The binder covers a surface made of a helix, a neighbouring strand and the loop between them, where hydrophobic side chains lie among lysines, glutamates and an arginine. This surface belongs to a gelsolin-like domain-containing protein from Candidatus Helarchaeota archaeon, and the binder is a 118-residue nanobody. All structures and binding outcomes here are computed, and none has been measured.

Target sequence, possibly one domain of the protein: MSEPKIYHVIKGKLVEIKSAIFANGDSYVVEDPNRKILWIWIGSKSTVDEKFAAAEITQSELIKEHREFEIKSIEEGNEPNEFLDLFGESIKFVEGDVHSLLKHRENK

Starting nanobody: QVKLEESGGGLVQAGGSLRLSCAASGSTDGIARMGWFRQAPGKEREFVADITMKDNDTYYADSVKGRFTIYRDNYKNTVYLQMNSLKPEDTAVYYCNAFSLPDVTEYWGQGTQVTVSS

Predicted complex (target, then binder):
Amino acid sequence: MSEPKIYHVIKGKLVEIKSAIFANGDSYVVEDPNRKILWIWIGSKSTVDEKFAAAEITQSELIKEHREFEIKSIEEGNEPNEFLDLFGESIKFVEGDVHSLLKHRENK
Amino acid sequence: QVKLEESGGGLVQAGGSLRLSCAASGSTDGIARMGWFRQAPGKEREFVADITMKDNDTYYADSVKGRFTIYRDNYKNTVYLQMNSLKPEDTAVYYCNAFSLPDVTEYWGQGTQVTVSS
Repeated sequence: MSEPKIYHVIKGKLVEIKSAIFANGDSYVVEDPNRKILWIWIGSKSTVDEKFAAAEITQSELIKEHREFEIKSIEEGNEPNEFLDLFGESIKFVEGDVHSLLKHRENK
Repeated sequence: QVKLEESGGGLVQAGGSLRLSCAASGSTDGIARMGWFRQAPGKEREFVADITMKDNDTYYADSVKGRFTIYRDNYKNTVYLQMNSLKPEDTAVYYCNAFSLPDVTEYWGQGTQVTVSS
């Protein structure tokens, strides 16, 4: 019984969040334990530096406990069905970034 | 743009050994890890082993631990998988895999067949 975990990438750190709300200015990492995939979701307005930071922290921090996992990146708008199926109808894609959303996110 | 080319597969009797090689070419400076997955007919692809490029940290699936050794040449972008004490259950297509940080991309080779006869 392994539920997915969602991490918001904030200033090179992973912050676990409970709701699948993905802002287009940010990047997120999702653990998919049933498929053994670490998904790196990259918002359409994130920078190259932000993409690199998300990949680096995934490789350096999460892979320690997930060495058997594949790492797959997703550009916003090109989400595979396997990724979307993790959250069903609860997934939401929003405009913004960590600065505009972090302090006003609703509870799960 | 990374290209991975596997070699070293073949037919071997149970108990035998093979060494797989994977050569990376192209934009290889940003590769963070390289490793091997395998896929037997009718089964899902599974992890075998990997090695990190920065510190040569290795990790193995439980099914191969103690029998397989992954290593690389410090001067080459080539990773090797030494497979000892091979079993029929090791029969699969072995795929080289690399993860590249700058382009946030996972690269795969075309695979090399390993067949272990009983």

Residues are numbered sequentially along each chain, not by an antibody scheme. Each substitution is made in the parent sequence, meaning the best binder so far.

## Trial 1

What does Tyr59→His do in CDR2?

Prediction: It ranks worse than the parent sequence. Tyrosine rests against target Arg67 and Glu68, whereas histidine leaves the binder without a reliably modelled placement. The smaller, more polar ring may cover this loop less well.

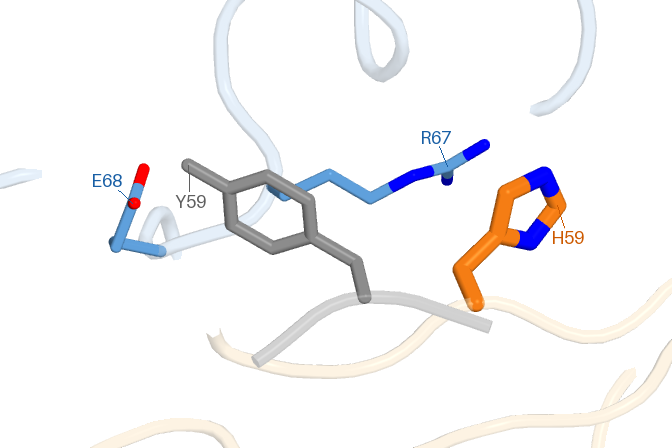
Tyr59→His near target Arg67 and Glu68, with the old side chain gray, the new one orange and target residues blue. Throughout, dashed lines are the polar contacts of just the one model drawn; the text follows the consensus of the predictions, so the two can differ.

## Trial 2

How does Tyr59→Phe fare at the same position?

Prediction: It is expected to hurt. Only the hydroxyl is removed, yet the complex can no longer be modelled with confidence. Both results suggest that the site beside target Arg67 and Glu68 prefers tyrosine's ring and hydroxyl together, and Tyr59 stays.

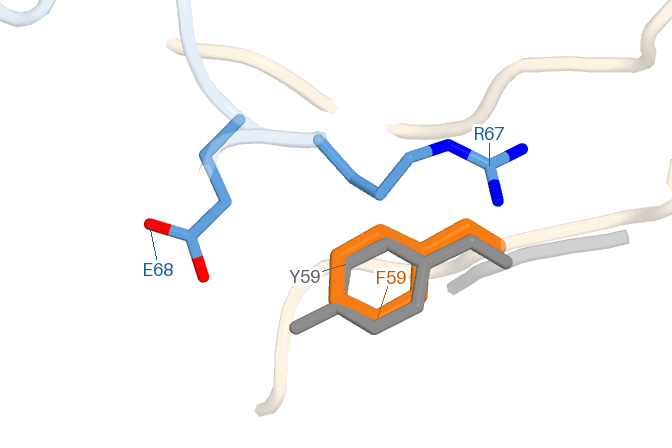
Tyr59→Phe beside target Arg67 and Glu68.

## Trial 3

What follows from Asp50→Leu in CDR2?

Prediction: The predicted effect is negative, so aspartate remains. It forms a salt bridge with target Arg67, which uncharged leucine cannot do. That loss is a likely cause, although the variant yields no dependable structure to inspect.

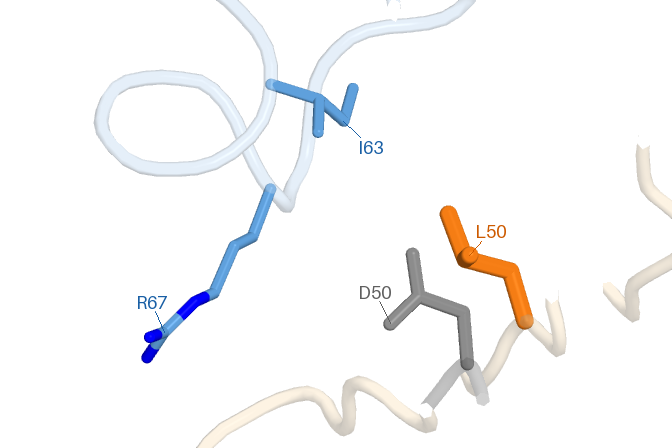
Asp50→Leu with target Ile63 and Arg67.

## Trial 4

What about Thr52→Leu, also in CDR2?

Prediction: It comes out far ahead and becomes the parent sequence. Threonine only grazes target Gln59 and Arg67, while leucine nestles against Ile63, Lys64 and Arg67. Its larger hydrophobic side chain probably suits the isoleucine and the hydrocarbon stems of the two basic residues. Elsewhere, some packing along the helix rearranges, and binder Asp55 and Glu106 gain salt bridges to target Lys64 and Lys72, respectively.

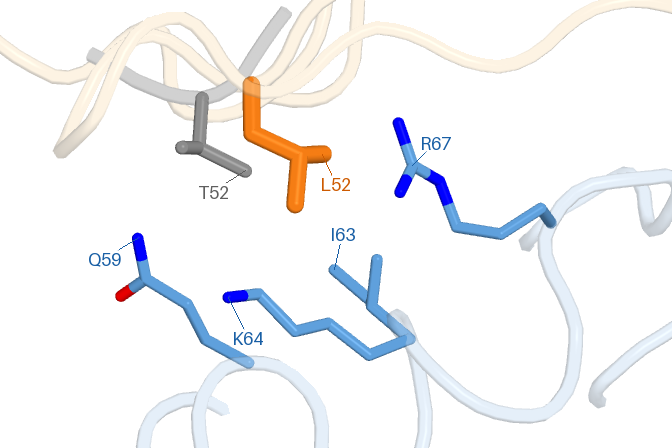
Thr52→Leu among target Gln59, Ile63, Lys64 and Arg67.

## Trial 5

How does the new parent sequence respond to Leu52→Gly?

Prediction: The variant ranks far worse, and leucine is kept. Glycine has no side chain to set against target Ile63, Lys64 and Arg67, and the binding arrangement becomes uncertain. All three residues tried here fit a preference for hydrophobic bulk.

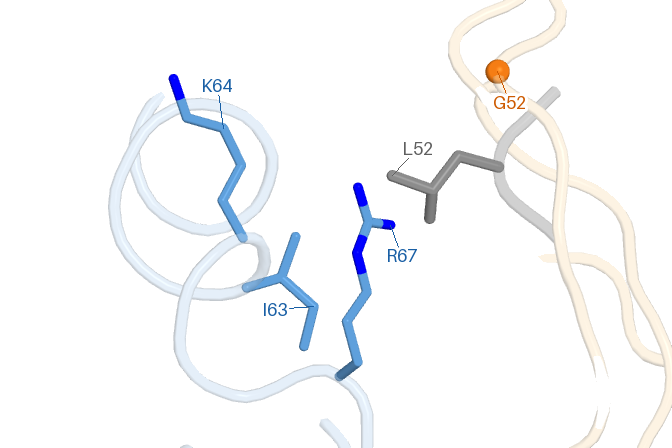
Leu52→Gly with target Ile63, Lys64 and Arg67.

## Trial 6

What is the effect of Val104→Ala in CDR3?

Prediction: It is predicted to be beneficial and is carried forward. Valine touches target Ile40, Ala55 and Ser73; alanine instead meets Lys51 and keeps the backbone hydrogen bond to Ser73. The smaller side chain may let the binder settle differently: its Ala32 gains packing and a backbone hydrogen bond with target Gln59, and its Arg33 regains contact with target Ile63.

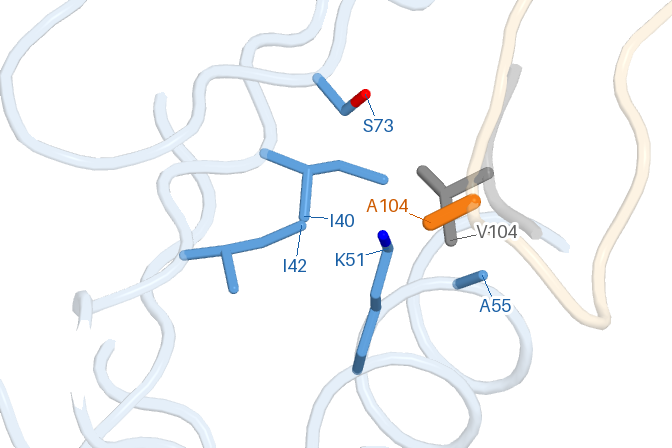
Val104→Ala with target Ile40, Lys51, Ala55 and Ser73.

## Trial 7

What happens with Arg33→Tyr in CDR1?

Prediction: It is predicted to be neutral and is not adopted. Arginine leans on target Ile63 and hydrogen-bonds to the backbone of Arg67 and Phe69. Tyrosine keeps the Ile63 contact and adds target Ile71, perhaps offsetting the loss of those bonds and of contacts made by binder Ala32 and Leu52.

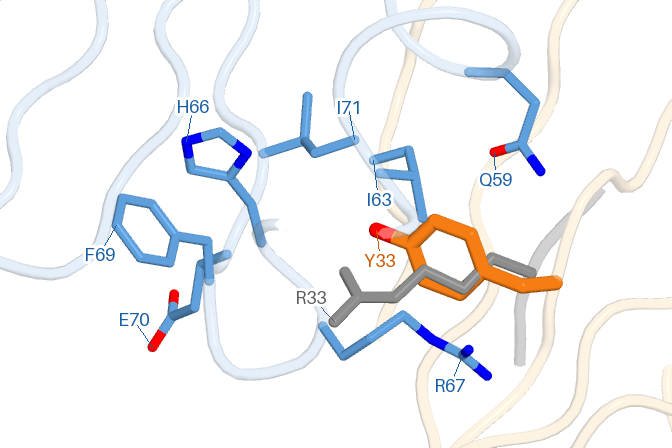
Arg33→Tyr with target Ile63, Arg67, Phe69 and Ile71.

## Trial 8

Where does Glu106→Thr in CDR3 leave the design?

Prediction: It ranks better, and threonine joins the parent sequence. Glutamate lies against target Ile71 but puts its negative charge near Glu70. Threonine hydrogen-bonds to the Ile71 backbone, and binder Phe99 now reaches target Gln59. Both the new bond and relief from repulsion plausibly contribute.

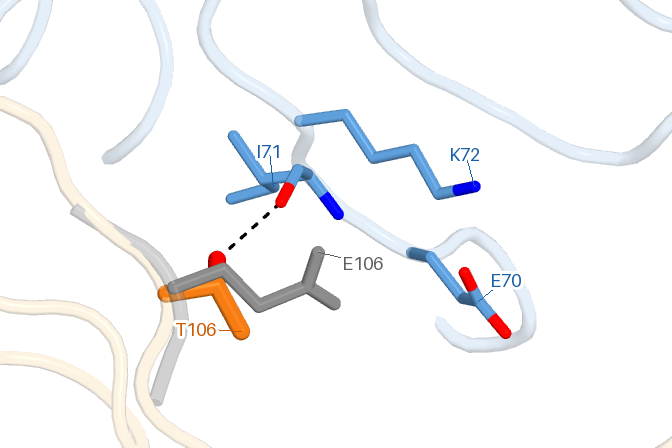
Glu106→Thr alongside target Glu70, Ile71 and Lys72.

## Trial 9

How does Asp50→Glu in CDR2 compare?

Prediction: It comes out far behind and is discarded. The salt bridge to target Arg67 survives, but the longer side chain may displace its neighbours. Binder Ala32 loses its hydrogen bond to target Gln59, and binder Arg33 loses its contacts with target Ile63 and the Arg67 backbone. New framework contacts apparently do not compensate.

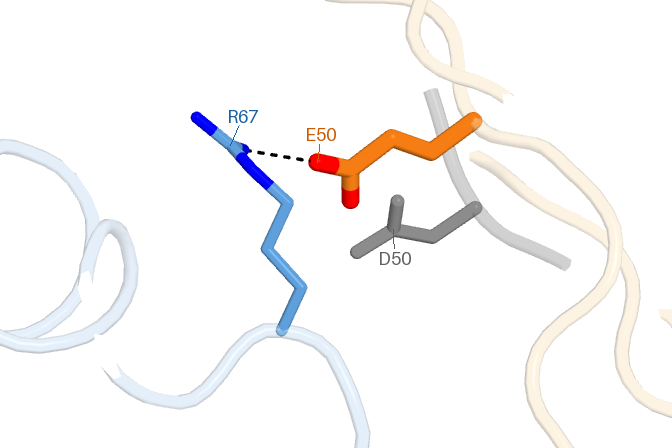
Asp50→Glu next to target Arg67.

## Trial 10

And the same exchange further along CDR2, Asp55→Glu?

Prediction: It ranks about level, so aspartate stays. Both residues form a salt bridge with target Lys64. Glutamate also lies along that lysine, while binder Phe99 loses touch with target Gln59. Length seems less critical here than at position 50.

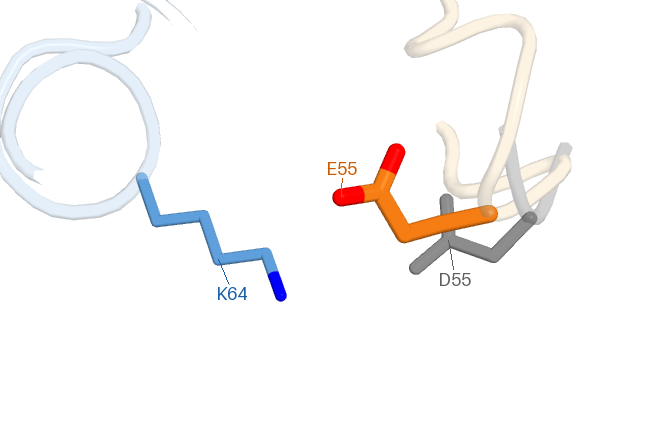
Asp55→Glu next to target Lys64.

## Trial 11

What does Ser100→Val do in CDR3?

Prediction: It is predicted to be deleterious and is dropped. Neither residue contacts the target consistently, so the effect is probably indirect, with branched valine reshaping the loop. Binder Phe99 parts from target Ile40 and Ala55, and binder Leu101 from target Phe52, although binder Ala104 picks up Ala55.

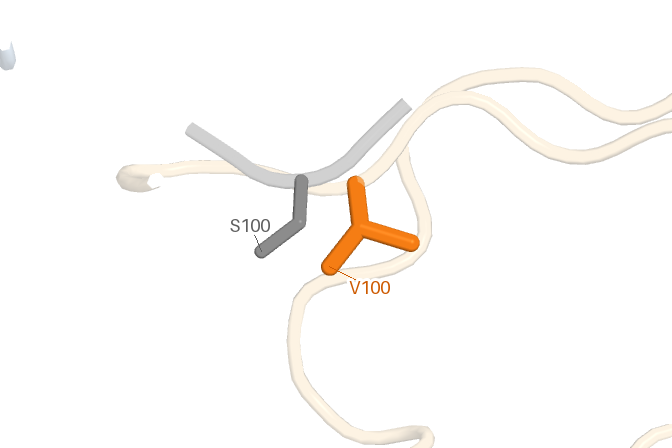
Ser100→Val, with no target residue near enough to draw.

## Trial 12

How does Arg33→Tyr fare now that the parent sequence carries Thr106?

Prediction: This time it ranks worse, and arginine is retained. Tyrosine again trades hydrogen bonds to the target backbone for contact with Ile71. Binder Phe99 now also loses target Ile40, while binder Asp103 and Trp108 gain hydrogen bonds. The surrounding sequence may matter, but these mixed changes do not clearly explain the difference.

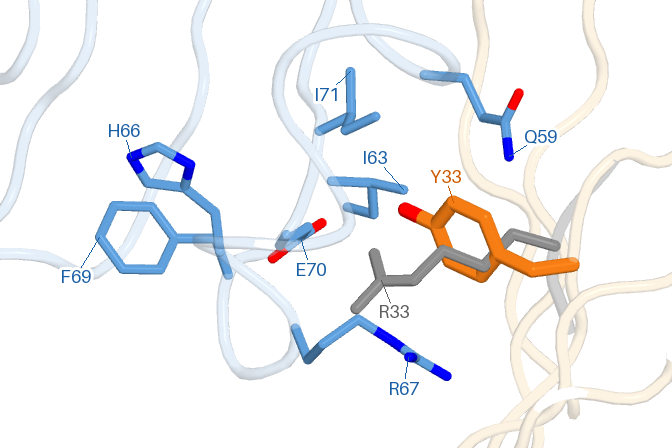
Arg33→Tyr among target Ile63, Arg67, Phe69 and Ile71.

## Trial 13

What comes of Thr105→Gly in CDR3?

Prediction: The ranking hardly moves, and the parent sequence stands. Threonine only brushes target Ser73 and glycine makes no lasting contact, so this side chain seems to contribute little.

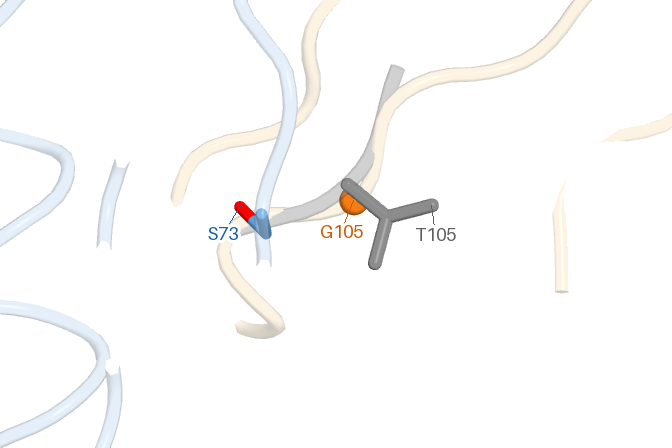
Thr105→Gly near target Ser73.

## Trial 14

What is expected of Thr58→Ile in CDR2?

Prediction: It comes out roughly even and is not kept. Both side chains merely skim target Arg67, leaving the added hydrophobic surface with apparently little to cover.

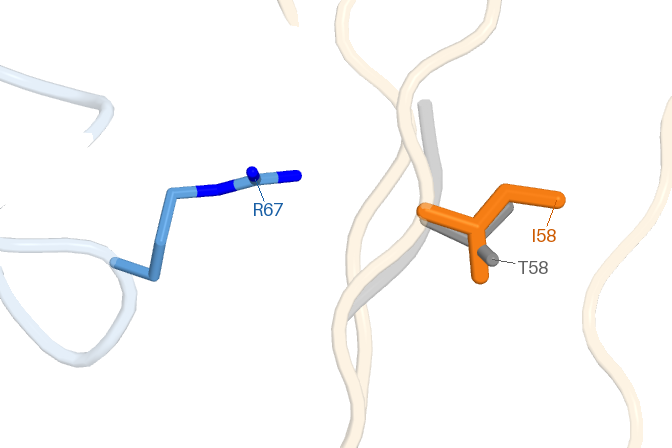
Thr58→Ile near target Arg67.

## Trial 15

How does the design respond to Leu101→Ser in CDR3?

Prediction: The predicted effect is negative, so leucine remains. It covers target Phe52, Ala55 and Gln59 on the helix. Serine still touches Phe52 and hydrogen-bonds to target Glu56, but gives up the other two, and binder Phe99 also loses Gln59. The polar bond probably cannot repay the lost packing.

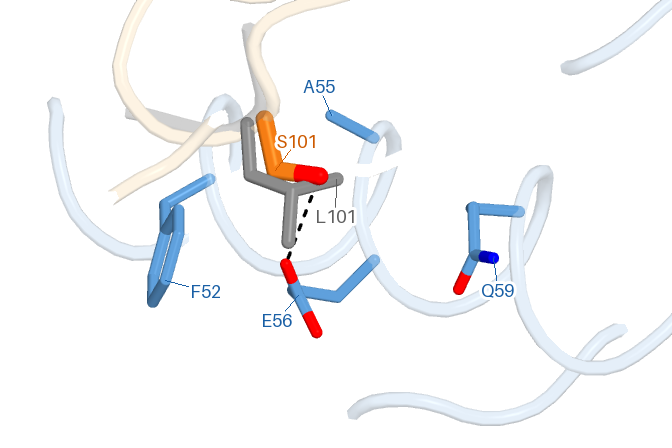
Leu101→Ser with target Phe52, Ala55, Glu56 and Gln59.

## Trial 16

What does Thr58→Val bring to CDR2?

Prediction: It is expected neither to help nor to hurt, and threonine stays. The similarly shaped valine makes the same marginal contact with target Arg67, suggesting, as isoleucine does, that the hydroxyl matters little.

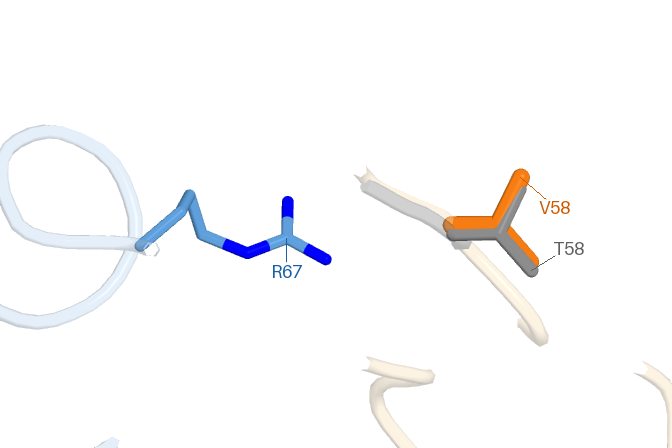
Thr58→Val near target Arg67.

## Trial 17

What happens with Pro102→Val in CDR3?

Prediction: It is predicted to be neutral and is not carried forward. Proline lightly touches target Lys51 and Phe52, and valine only Phe52. The loop seems not to depend on proline's rigidity.

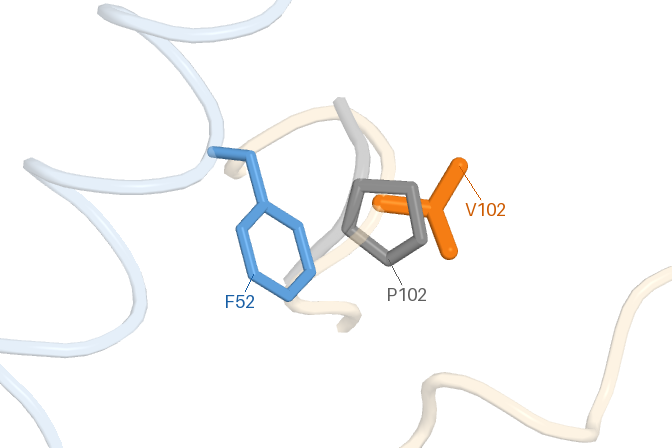
Pro102→Val near target Phe52.

## The resulting design

The best design carries Thr52→Leu + Val104→Ala + Glu106→Thr. It comes out far ahead of the starting nanobody in the prediction, with a confidently modelled interface.

Final sequence: QVKLEESGGGLVQAGGSLRLSCAASGSTDGIARMGWFRQAPGKEREFVADILMKDNDTYYADSVKGRFTIYRDNYKNTVYLQMNSLKPEDTAVYYCNAFSLPDATTYWGQGTQVTVSS

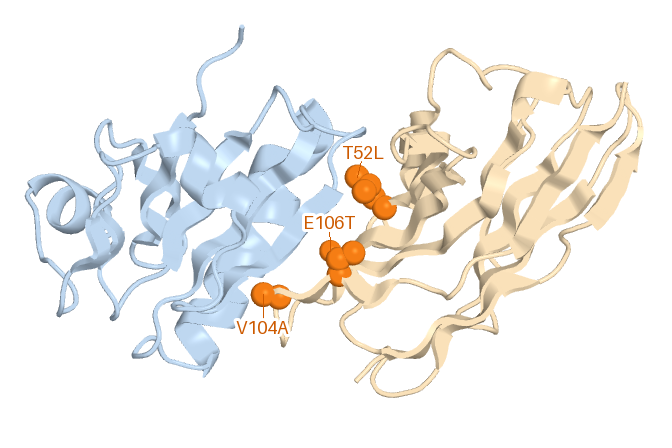
The final complex, with the target pale blue, the binder pale orange and the substituted side chains as orange spheres.

## What does this target want from a binder?

Around target Ile63, Lys64 and Arg67, the predictions favor hydrophobic packing bordered by acidic side chains. The binder supplies leucine at 52, tyrosine at 59, a short aspartate at 50 and either acid at 55. Its Arg33 bonds to the backbone of the target loop.

In CDR3, they favor a hydrophobic leucine at 101 against the helix, a small alanine at 104 and an uncharged hydrogen-bonding threonine at 106 beside the strand. Binder Ala32, Asp57, Phe99 and the framework residues Phe37, Arg45, Phe47 and Trp108 also carry the modelled interface, but remain untested. Positions 58, 102 and 105 tolerate the substitutions tried, without gain.

The predictions argue against shrinking binder Leu52 or Leu101, lengthening Asp50 or making it hydrophobic, swapping Tyr59 for histidine or phenylalanine, putting tyrosine at 33 or valine at 100, and leaving a negative charge at 106 next to target Glu70.